# Designing a minibinder against a YqzG/YhdC family protein

The target is a YqzG/YhdC family protein from Bacillales, and the sequence used here may be just one domain of it. The binding site spans one face of a helix and the strands beside it, mixing hydrophobic and charged side chains.

Target sequence: MFLCITATVMFLSISPSMQSTIQVTQAEEVPSYAKWGRLAVKTAIDKYPNAKLIDYEYQGSHRRKTSTVEKFKLWLKEDKKEFGLIVSIEYDIATEETMDIKITETKK

Starting binder, 82 residues: QEKERLIRLLRRVVEEEDAEAAVRVLERATSDVSEEINDILYKVAKRNPEFARRIIEEIRRTAKEPRAWMFEYVIERTLEQQ

Structure prediction before any mutation:
């Protein structure tokens, strides 16, 4: 009887934390801004449907009082012309609803 | 050298239909190989749409690098045209 009690304690300290750690690490490593990055790409190609997307860079976020702006740099090639886009997506922090999308063309 | 090795690795993991390995390669991509990677992924989506969907699912599930998300678009658009 006493040996069963000690084994139960050892079992509790080992089993659950190892499995939970592995599961949580895998599920939580994708950045939350990934969906905004995909929206940025879609928005850019919708505006420039004949362009090819050749590079992509997350440029960070800017927290406001009730919203966040996610900023992405895209590089596009249309025929022989290469140009950049800065895509800024503002969303409401509480609801995560898109409030505004701004696209600025850059020379590079 | 390193660029050529990355492309060879991508072609191998695509041939093996290893979506997890493919995404790890895509995360290491640089801008100078993006057009060649785009061409490879376009062909995968045309010729093996089931594997291409697995690549998209793996990108969404595990990719941490923004460049890998860019390649999702190439596959997705190609699949939509079929």
């Amino acid at each position: 009887m006493f040996l069963c009690i000690t084994a139960t304690v050892m079992f509790l300290s080992i089993s659950p934390s190892m499995q939970s750690t592995i599961q949580v690490t895998q599920a939580e490593e994708v950045p939350s801004y990934a969906k905004w990055g995909r929206l940025a790409v879609k928005t850019a190609i919708d505006k420039y449907p004949n362009a090819k997307l050749i590079d992509y860079e997350y440029q960070g976020s800017h927290r406001r009082k009730t919203s966040t702006v996610e900023k992405f740099k895209l590089w596009l090639k249309e025929d022989k012309k290469e140009f950049g886009l800065i895509v800024s997506i503002e969303y409401d922090i509480a609801t995560e609803e898109t409030m505004d999308i701004k696209i600025t063309e850059t020379k590079k | 050298q390193e660029k050529e090795r990355l492309i060879r690795l991508l072609r191998r993991v695509v041939e093996e239909e290893d979506a997890e390995a493919a995404v790890r390669v895509l995360e290491r991509a640089t801008s100078d190989v993006s057009e060649e990677i785009n061409d490879i992924l376009y062909k995968v989506a045309k010729r093996n749409p089931e594997f291409a969907r697995r690549i998209i699912e793996e990108i969404r599930r595990t990719a941490k690098e923004p460049r890998a998300w860019m390649f999702e678009y190439v596959i997705e658009r190609t699949l939509e045209q079929q």

All structures and outcomes here are computed rather than measured, so the predicted effects on binding may be mistaken.

At the start, the binder's helix 3 runs along the target strand holding Leu53, Ile54 and Asp55, while its helix 5 lies against the target helix and Tyr56. Each variant is compared with the baseline, the best design so far.

## Around the target's helix and strand

With Arg60Tyr, the modelled interface holds level. The binder's Arg60, in helix 4, sits near the target's Arg38, so tyrosine removes a pairing of like charges. That brings no evident gain, and the variant's pose is too uncertain to say why.

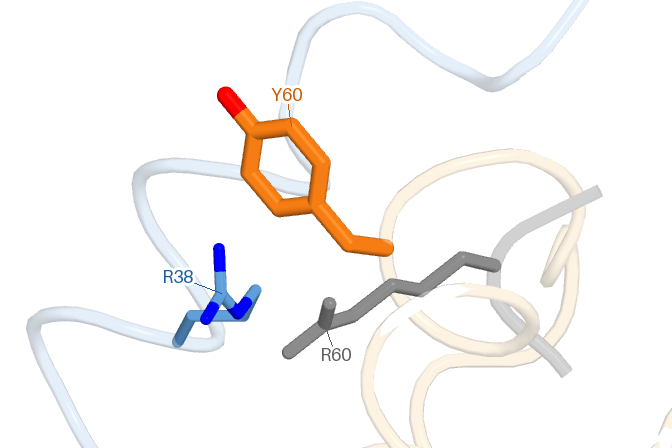
Arg60Tyr beside the target's Arg38, with the old side chain gray, the new one orange and target residues blue. Only one of the repeated predictions is pictured each time, with dashes for its possible hydrogen bonds; the text goes by what most predictions agree on, which may be fewer bonds.

Ser34His also makes little difference to the modelled interface. In helix 3, serine touches the target's Ile54 and hydrogen-bonds to its backbone, whereas histidine only grazes Leu53. The binder's Asn38 loses a hydrogen bond and its Arg67 a salt bridge, while its Trp69 trades the target's Pro31 for Gly37 and Arg38, perhaps compensating.

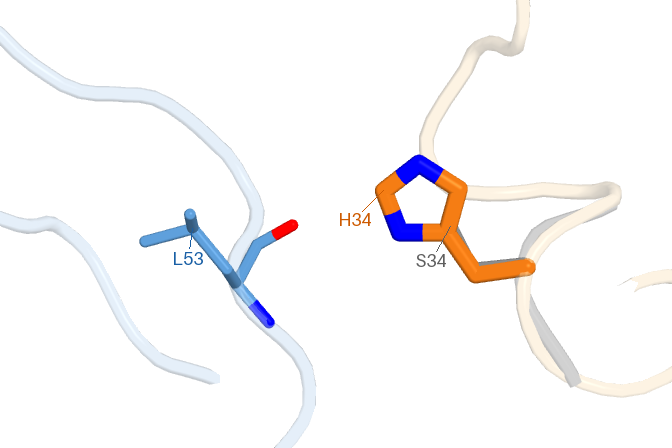
Ser34His near the target's Leu53, with the old binder laid onto the new pose.

Trp69Met leaves the modelled interface about where it was. The tryptophan, in helix 5, spreads across the target's Pro31, Tyr33, Ala34 and Tyr56. Methionine is also hydrophobic, but no reliable pose emerges to show whether it covers that patch.

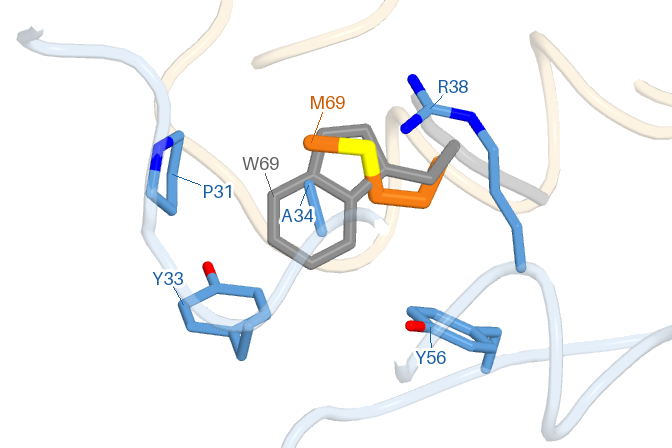
Trp69Met with the target's Pro31, Tyr33, Ala34, Arg38 and Tyr56.

The modelled interface deteriorates with Ser34Lys. The binder gives up the small hydroxyl that reaches the backbone of the target's Ile54, and its placement becomes uncertain. Since histidine was tolerated, the lost bond is probably not the whole story; a long, positive side chain may suit this spot poorly.

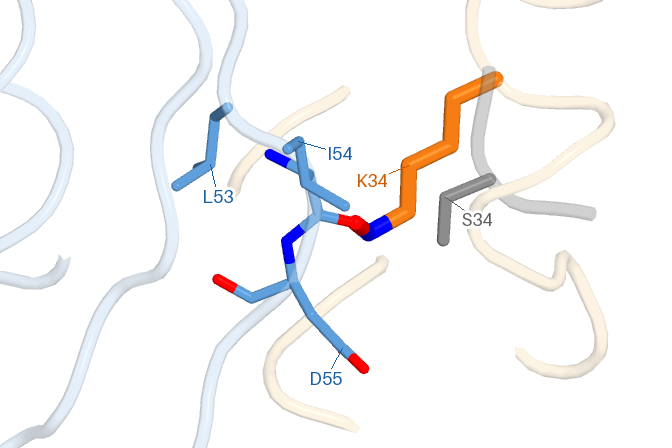
Ser34Lys beside the target's Leu53, Ile54 and Asp55.

Under Ala63Met, the modelled interface deteriorates too. This binder loop alanine just brushes the target's Val30, and the methionine version has no dependable pose. So slight a contact does not explain the loss.

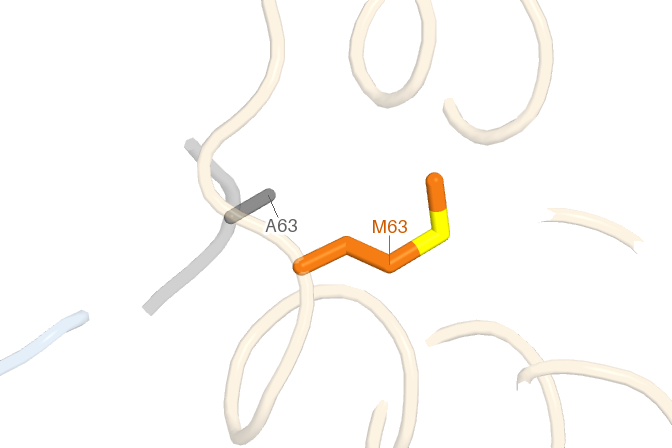
Ala63Met, with no target residue close enough to be drawn.

Asn38Leu improves the modelled interface and becomes the baseline. In helix 3, asparagine's hydrogen bond to the backbone of the target's Leu53 gives way to leucine resting against Ile54. The pose shifts: the binder's Ser34 gains a hydrogen bond to Asp55 and its Pro66 meets Tyr33, while a few other contacts lapse. Pairing two hydrophobic side chains plausibly outweighs the lost polar bond.

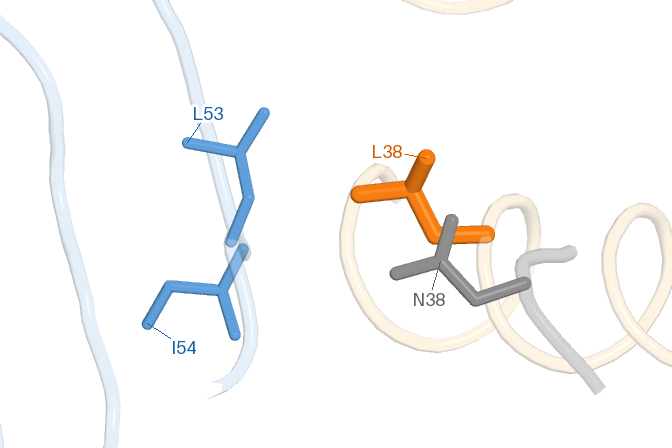
Asn38Leu against the target's Leu53 and Ile54.

## The polar rim

When Ser34Arg + Glu76Trp are made together, the modelled interface deteriorates. The binder's Ser34 had hydrogen bonds to the target's Ile54 and Asp55, and its Glu76, in helix 5, had a salt bridge with the target's Arg38. Both are replaced with bulky residues, the pose becomes unreliable, and the blame cannot be divided.

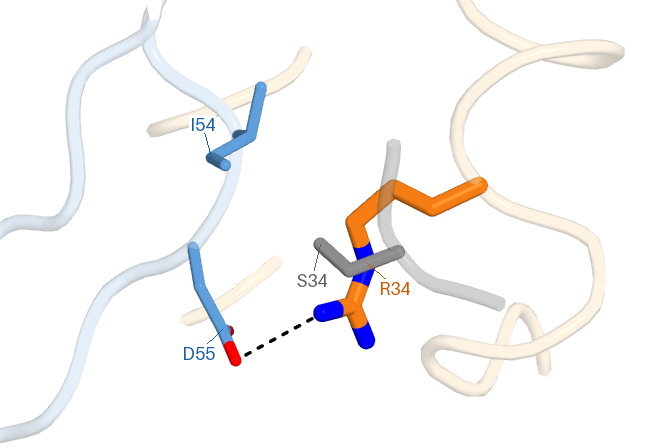
The Ser34Arg change beside the target's Ile54 and Asp55.

With Glu76Gln alone, the modelled interface deteriorates sharply. Glutamine has nearly the shape of glutamate but no charge to pair with the target's Arg38, and the binder can no longer be placed with confidence. This suggests that the negative charge itself matters.

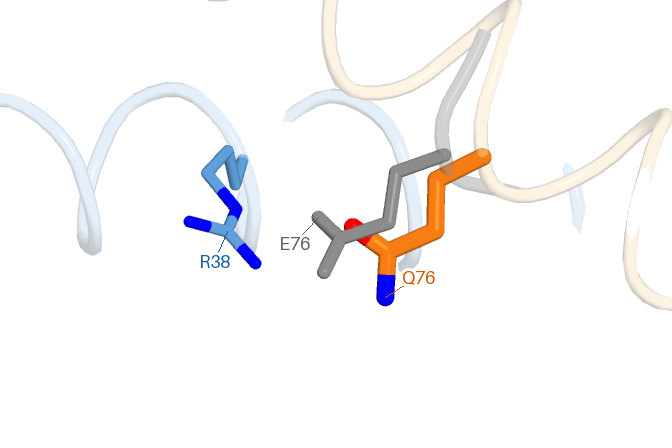
Glu76Gln facing the target's Arg38.

Asp39Ala + Lys64Ile produces no clear change in the modelled interface. In helix 3, Asp39 only skims the target's Lys52, and alanine makes no lasting contact. In the binder's loop, Lys64's salt bridge with the target's Glu28 is replaced by a backbone hydrogen bond from Ile64 to Tyr33. These effects may be small or may cancel.

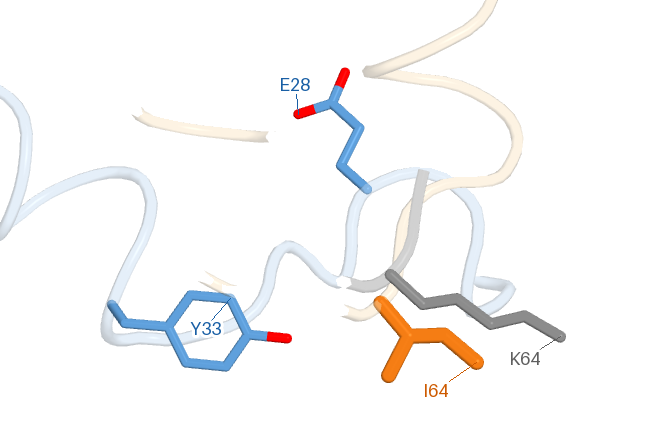
The Lys64Ile change with the target's Glu28 and Tyr33.

Ser31Glu makes the modelled interface deteriorate. The binder's loop serine lies just within reach of the target's Asp55, so glutamate could bring two negative charges together. Repulsion is a reasonable guess, though the variant's pose is too doubtful to confirm it.

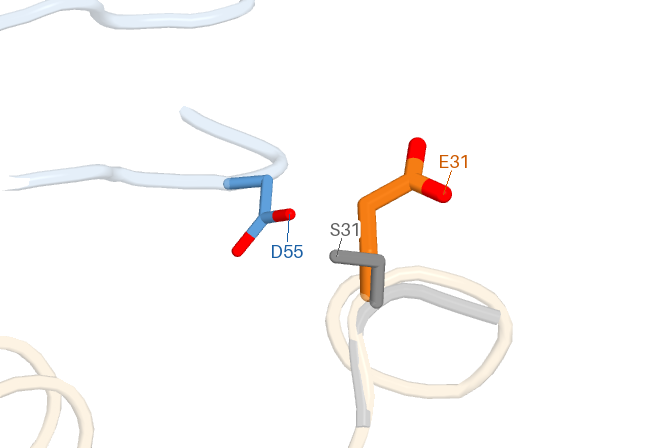
Ser31Glu near the target's Asp55, with the variant laid onto the earlier design's pose.

## The helix face and the strand edge

The modelled interface improves with Tyr73Phe, which is carried forward. In helix 5, tyrosine lies against the target's Arg38, Val41 and Lys42; phenylalanine contacts Ala34, Gly37, Arg38 and Tyr56. Without its hydroxyl, the ring seems to settle more easily over the nonpolar surface that small alanine and glycine leave open.

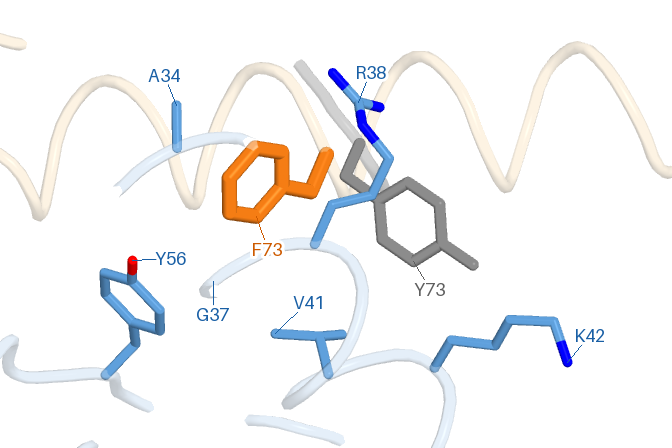
Tyr73Phe among the target's Ala34, Gly37, Arg38, Val41, Lys42 and Tyr56.

Tyr42Arg improves the modelled interface again and joins the baseline. This helix 3 tyrosine has no consistent partner, but arginine lies along the target's Lys52 and hydrogen-bonds to the backbone of Leu53. Its reach and its hydrogen-bond donors apparently outweigh having another positive charge nearby.

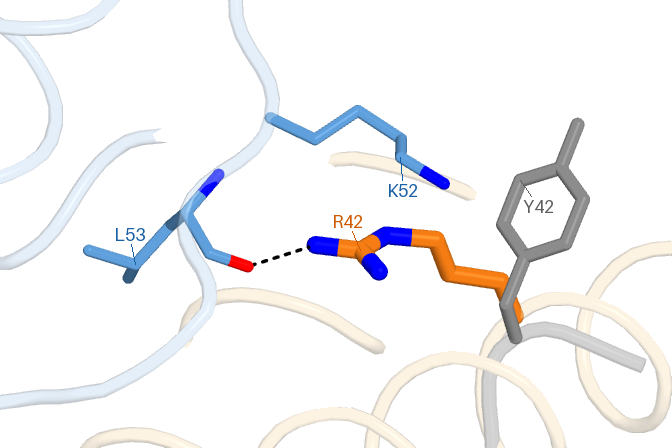
Tyr42Arg beside the target's Lys52 and Leu53.

After Glu65Ser, the modelled interface is essentially unchanged. Either residue in this binder loop makes only glancing contact with the target's Tyr33, so little seems to depend on the side chain.

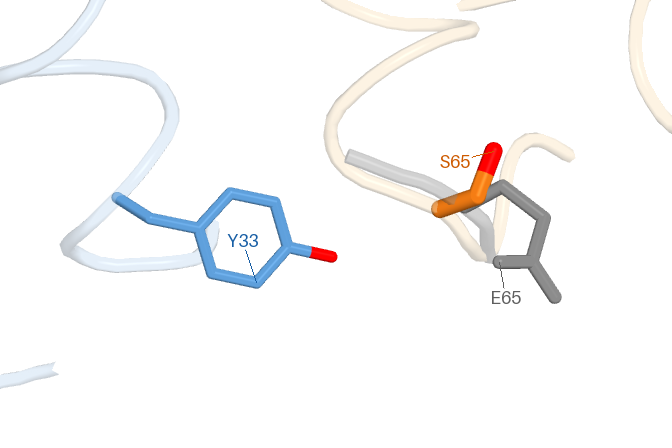
Glu65Ser near the target's Tyr33.

With Arg42Glu, the modelled interface deteriorates. Glutamate looks like a natural partner for the target's Lys52, yet it hardly reaches that residue, and the hydrogen bond to Leu53 disappears. A shorter side chain that cannot donate that bond appears to be a poor trade, even with the complementary charge.

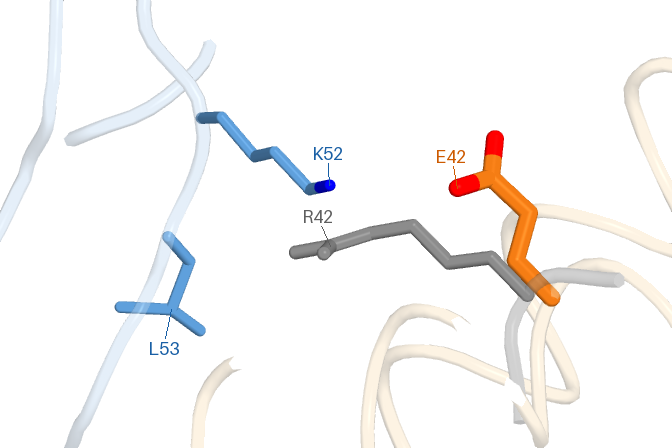
Arg42Glu with the target's Lys52 and Leu53.

## The loop and helices 3 and 5

Lys64Leu causes the modelled interface to deteriorate badly. In this baseline the binder's loop lysine only brushes the target's Tyr33; leucine holds no stable contact, and the pose shifts. Isoleucine was tolerated here in an earlier design, alongside Asp39Ala, so lost charge is an incomplete explanation, and the contacts offer no better one.

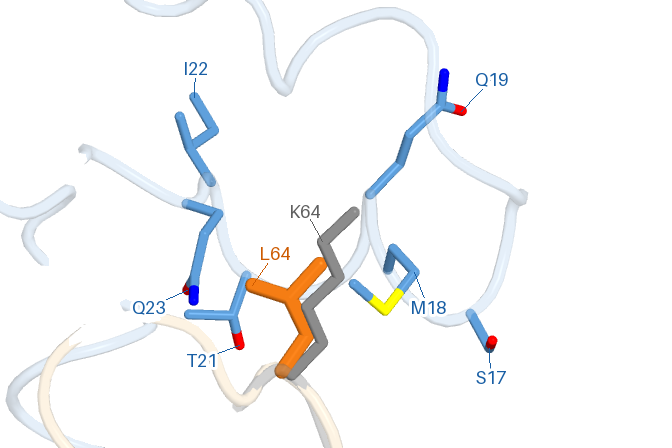
Lys64Leu with the target's Ser17, Met18, Gln19, Thr21, Ile22 and Gln23, the old binder laid onto the new pose.

The modelled interface stays much the same with Glu72Met. This helix 5 glutamate forms a salt bridge with the target's Arg38, which methionine merely grazes. Unlike the bridge from the binder's Glu76, this one appears dispensable.

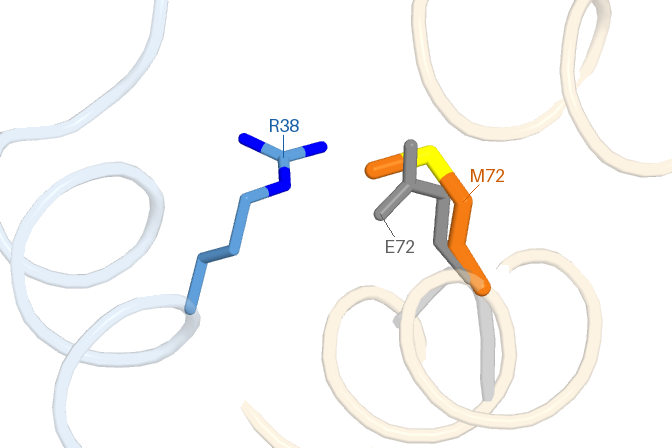
Glu72Met near the target's Arg38.

Val74Ser makes the modelled interface deteriorate steeply. The valine, in helix 5, has only marginal contact with the target's Leu53; serine has no persistent contact, and the binder adopts a different pose. Valine may help support the binder's own fold, but the interface contacts cannot establish that.

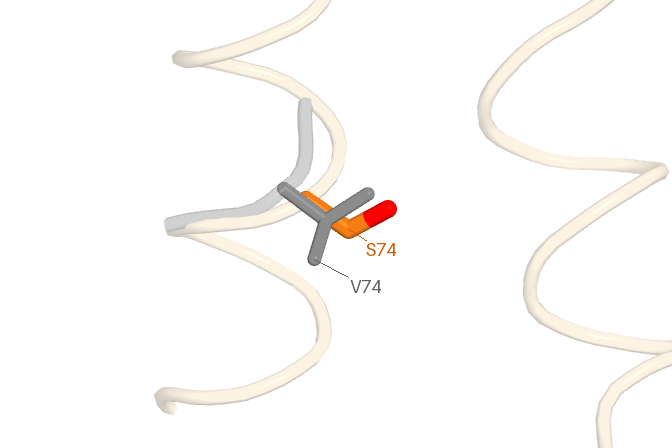
Val74Ser, with the old binder laid onto the new pose and no target residue close enough to be drawn.

With Leu38Trp, the modelled interface deteriorates by a wide margin. Leucine sits against the target's Ile54, whereas tryptophan lies against Lys52 and Leu53. The pose shifts, and despite some new contacts, the binder loses the hydrogen bond from Ser34 to Asp55 and the backbone bond from Glu35 to Ile54. The large ring probably pushes helix 3 out of alignment with the strand.

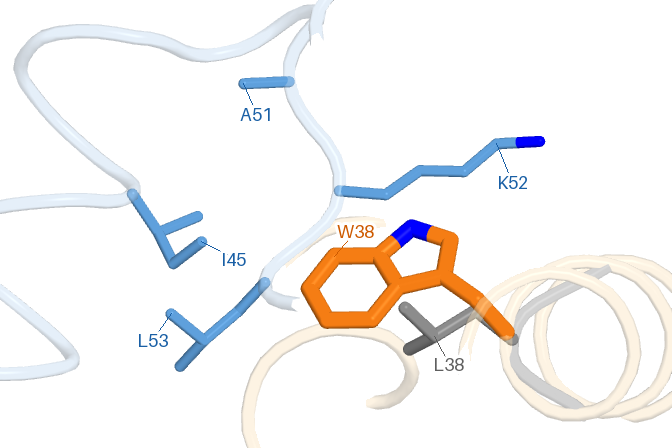
Leu38Trp among the target's Ile45, Ala51, Lys52 and Leu53, with the old binder laid onto the new pose.

For Glu72Ala + Thr78Val, the modelled interface improves greatly, and both changes are kept. Alanine drops the salt bridge to the target's Arg38, neither residue at binder position 78 makes regular contact, and the binder's Phe73 loses touch with Tyr56. The contacts do not explain the gain. Both changes might stabilize helix 5, but neither was tried alone.

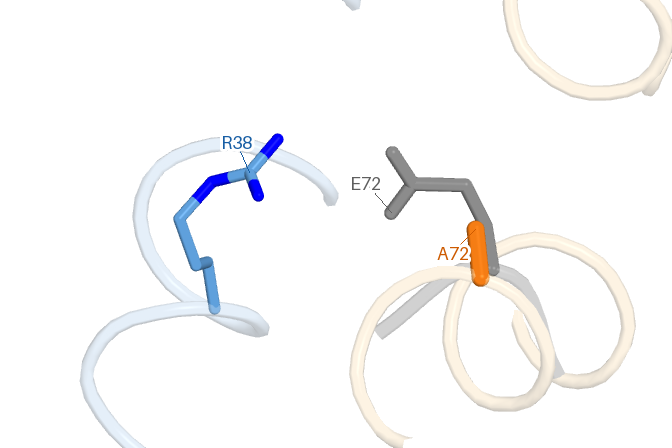
The Glu72Ala change near the target's Arg38.

## What this target wants

The best design overall carries Asn38Leu + Tyr42Arg + Glu72Ala + Tyr73Phe + Thr78Val. Its modelled interface is confidently placed and greatly improved over the start.

Final binder: QEKERLIRLLRRVVEEEDAEAAVRVLERATSDVSEEILDILRKVAKRNPEFARRIIEEIRRTAKEPRAWMFAFVIERVLEQQ

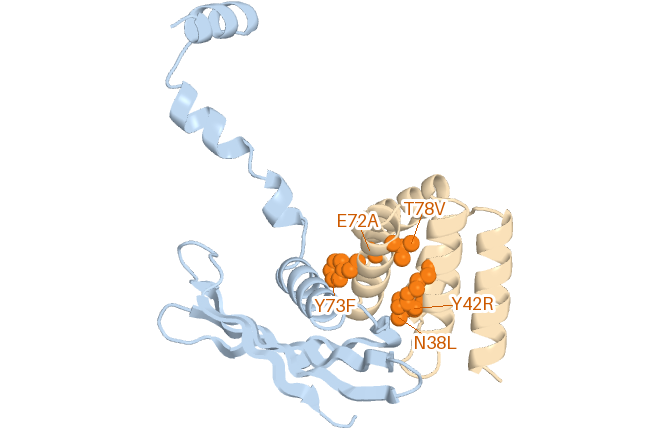
The whole final complex, with the target pale blue, the binder pale orange and side chains that differ from the start as orange spheres.

Along the target's strand, the predictions favor a medium-sized hydrophobic residue, leucine, at binder position 38 against Ile54, and a long hydrogen-bond donor, arginine, at 42 to reach the backbone of Leu53. The binder's Ser34 and Glu35 hold the backbone of Ile54, and its Glu35, Asp39 and Arg67 form salt bridges with the target's Lys77, Lys52 and Asp55, respectively.

Against the target's helix, they favor phenylalanine at binder position 73, covering Ala34, Gly37, Arg38 and Val41, and a negative charge at 76 to pair with Arg38. The binder's Pro66, Trp69 and Met70 add hydrophobic cover, though methionine was tolerated at 69, and its Arg77 pairs with the target's Asp46. Position 72 needs no charge, and alanine there is favored together with valine at 78.

In the binder, the predictions argue against lysine at 34, tryptophan at 38, glutamate at 31 or 42, and neutralizing Glu76. They also disfavor methionine at 63, leucine at 64 and serine at 74, all positions where the original residue hardly meets the target.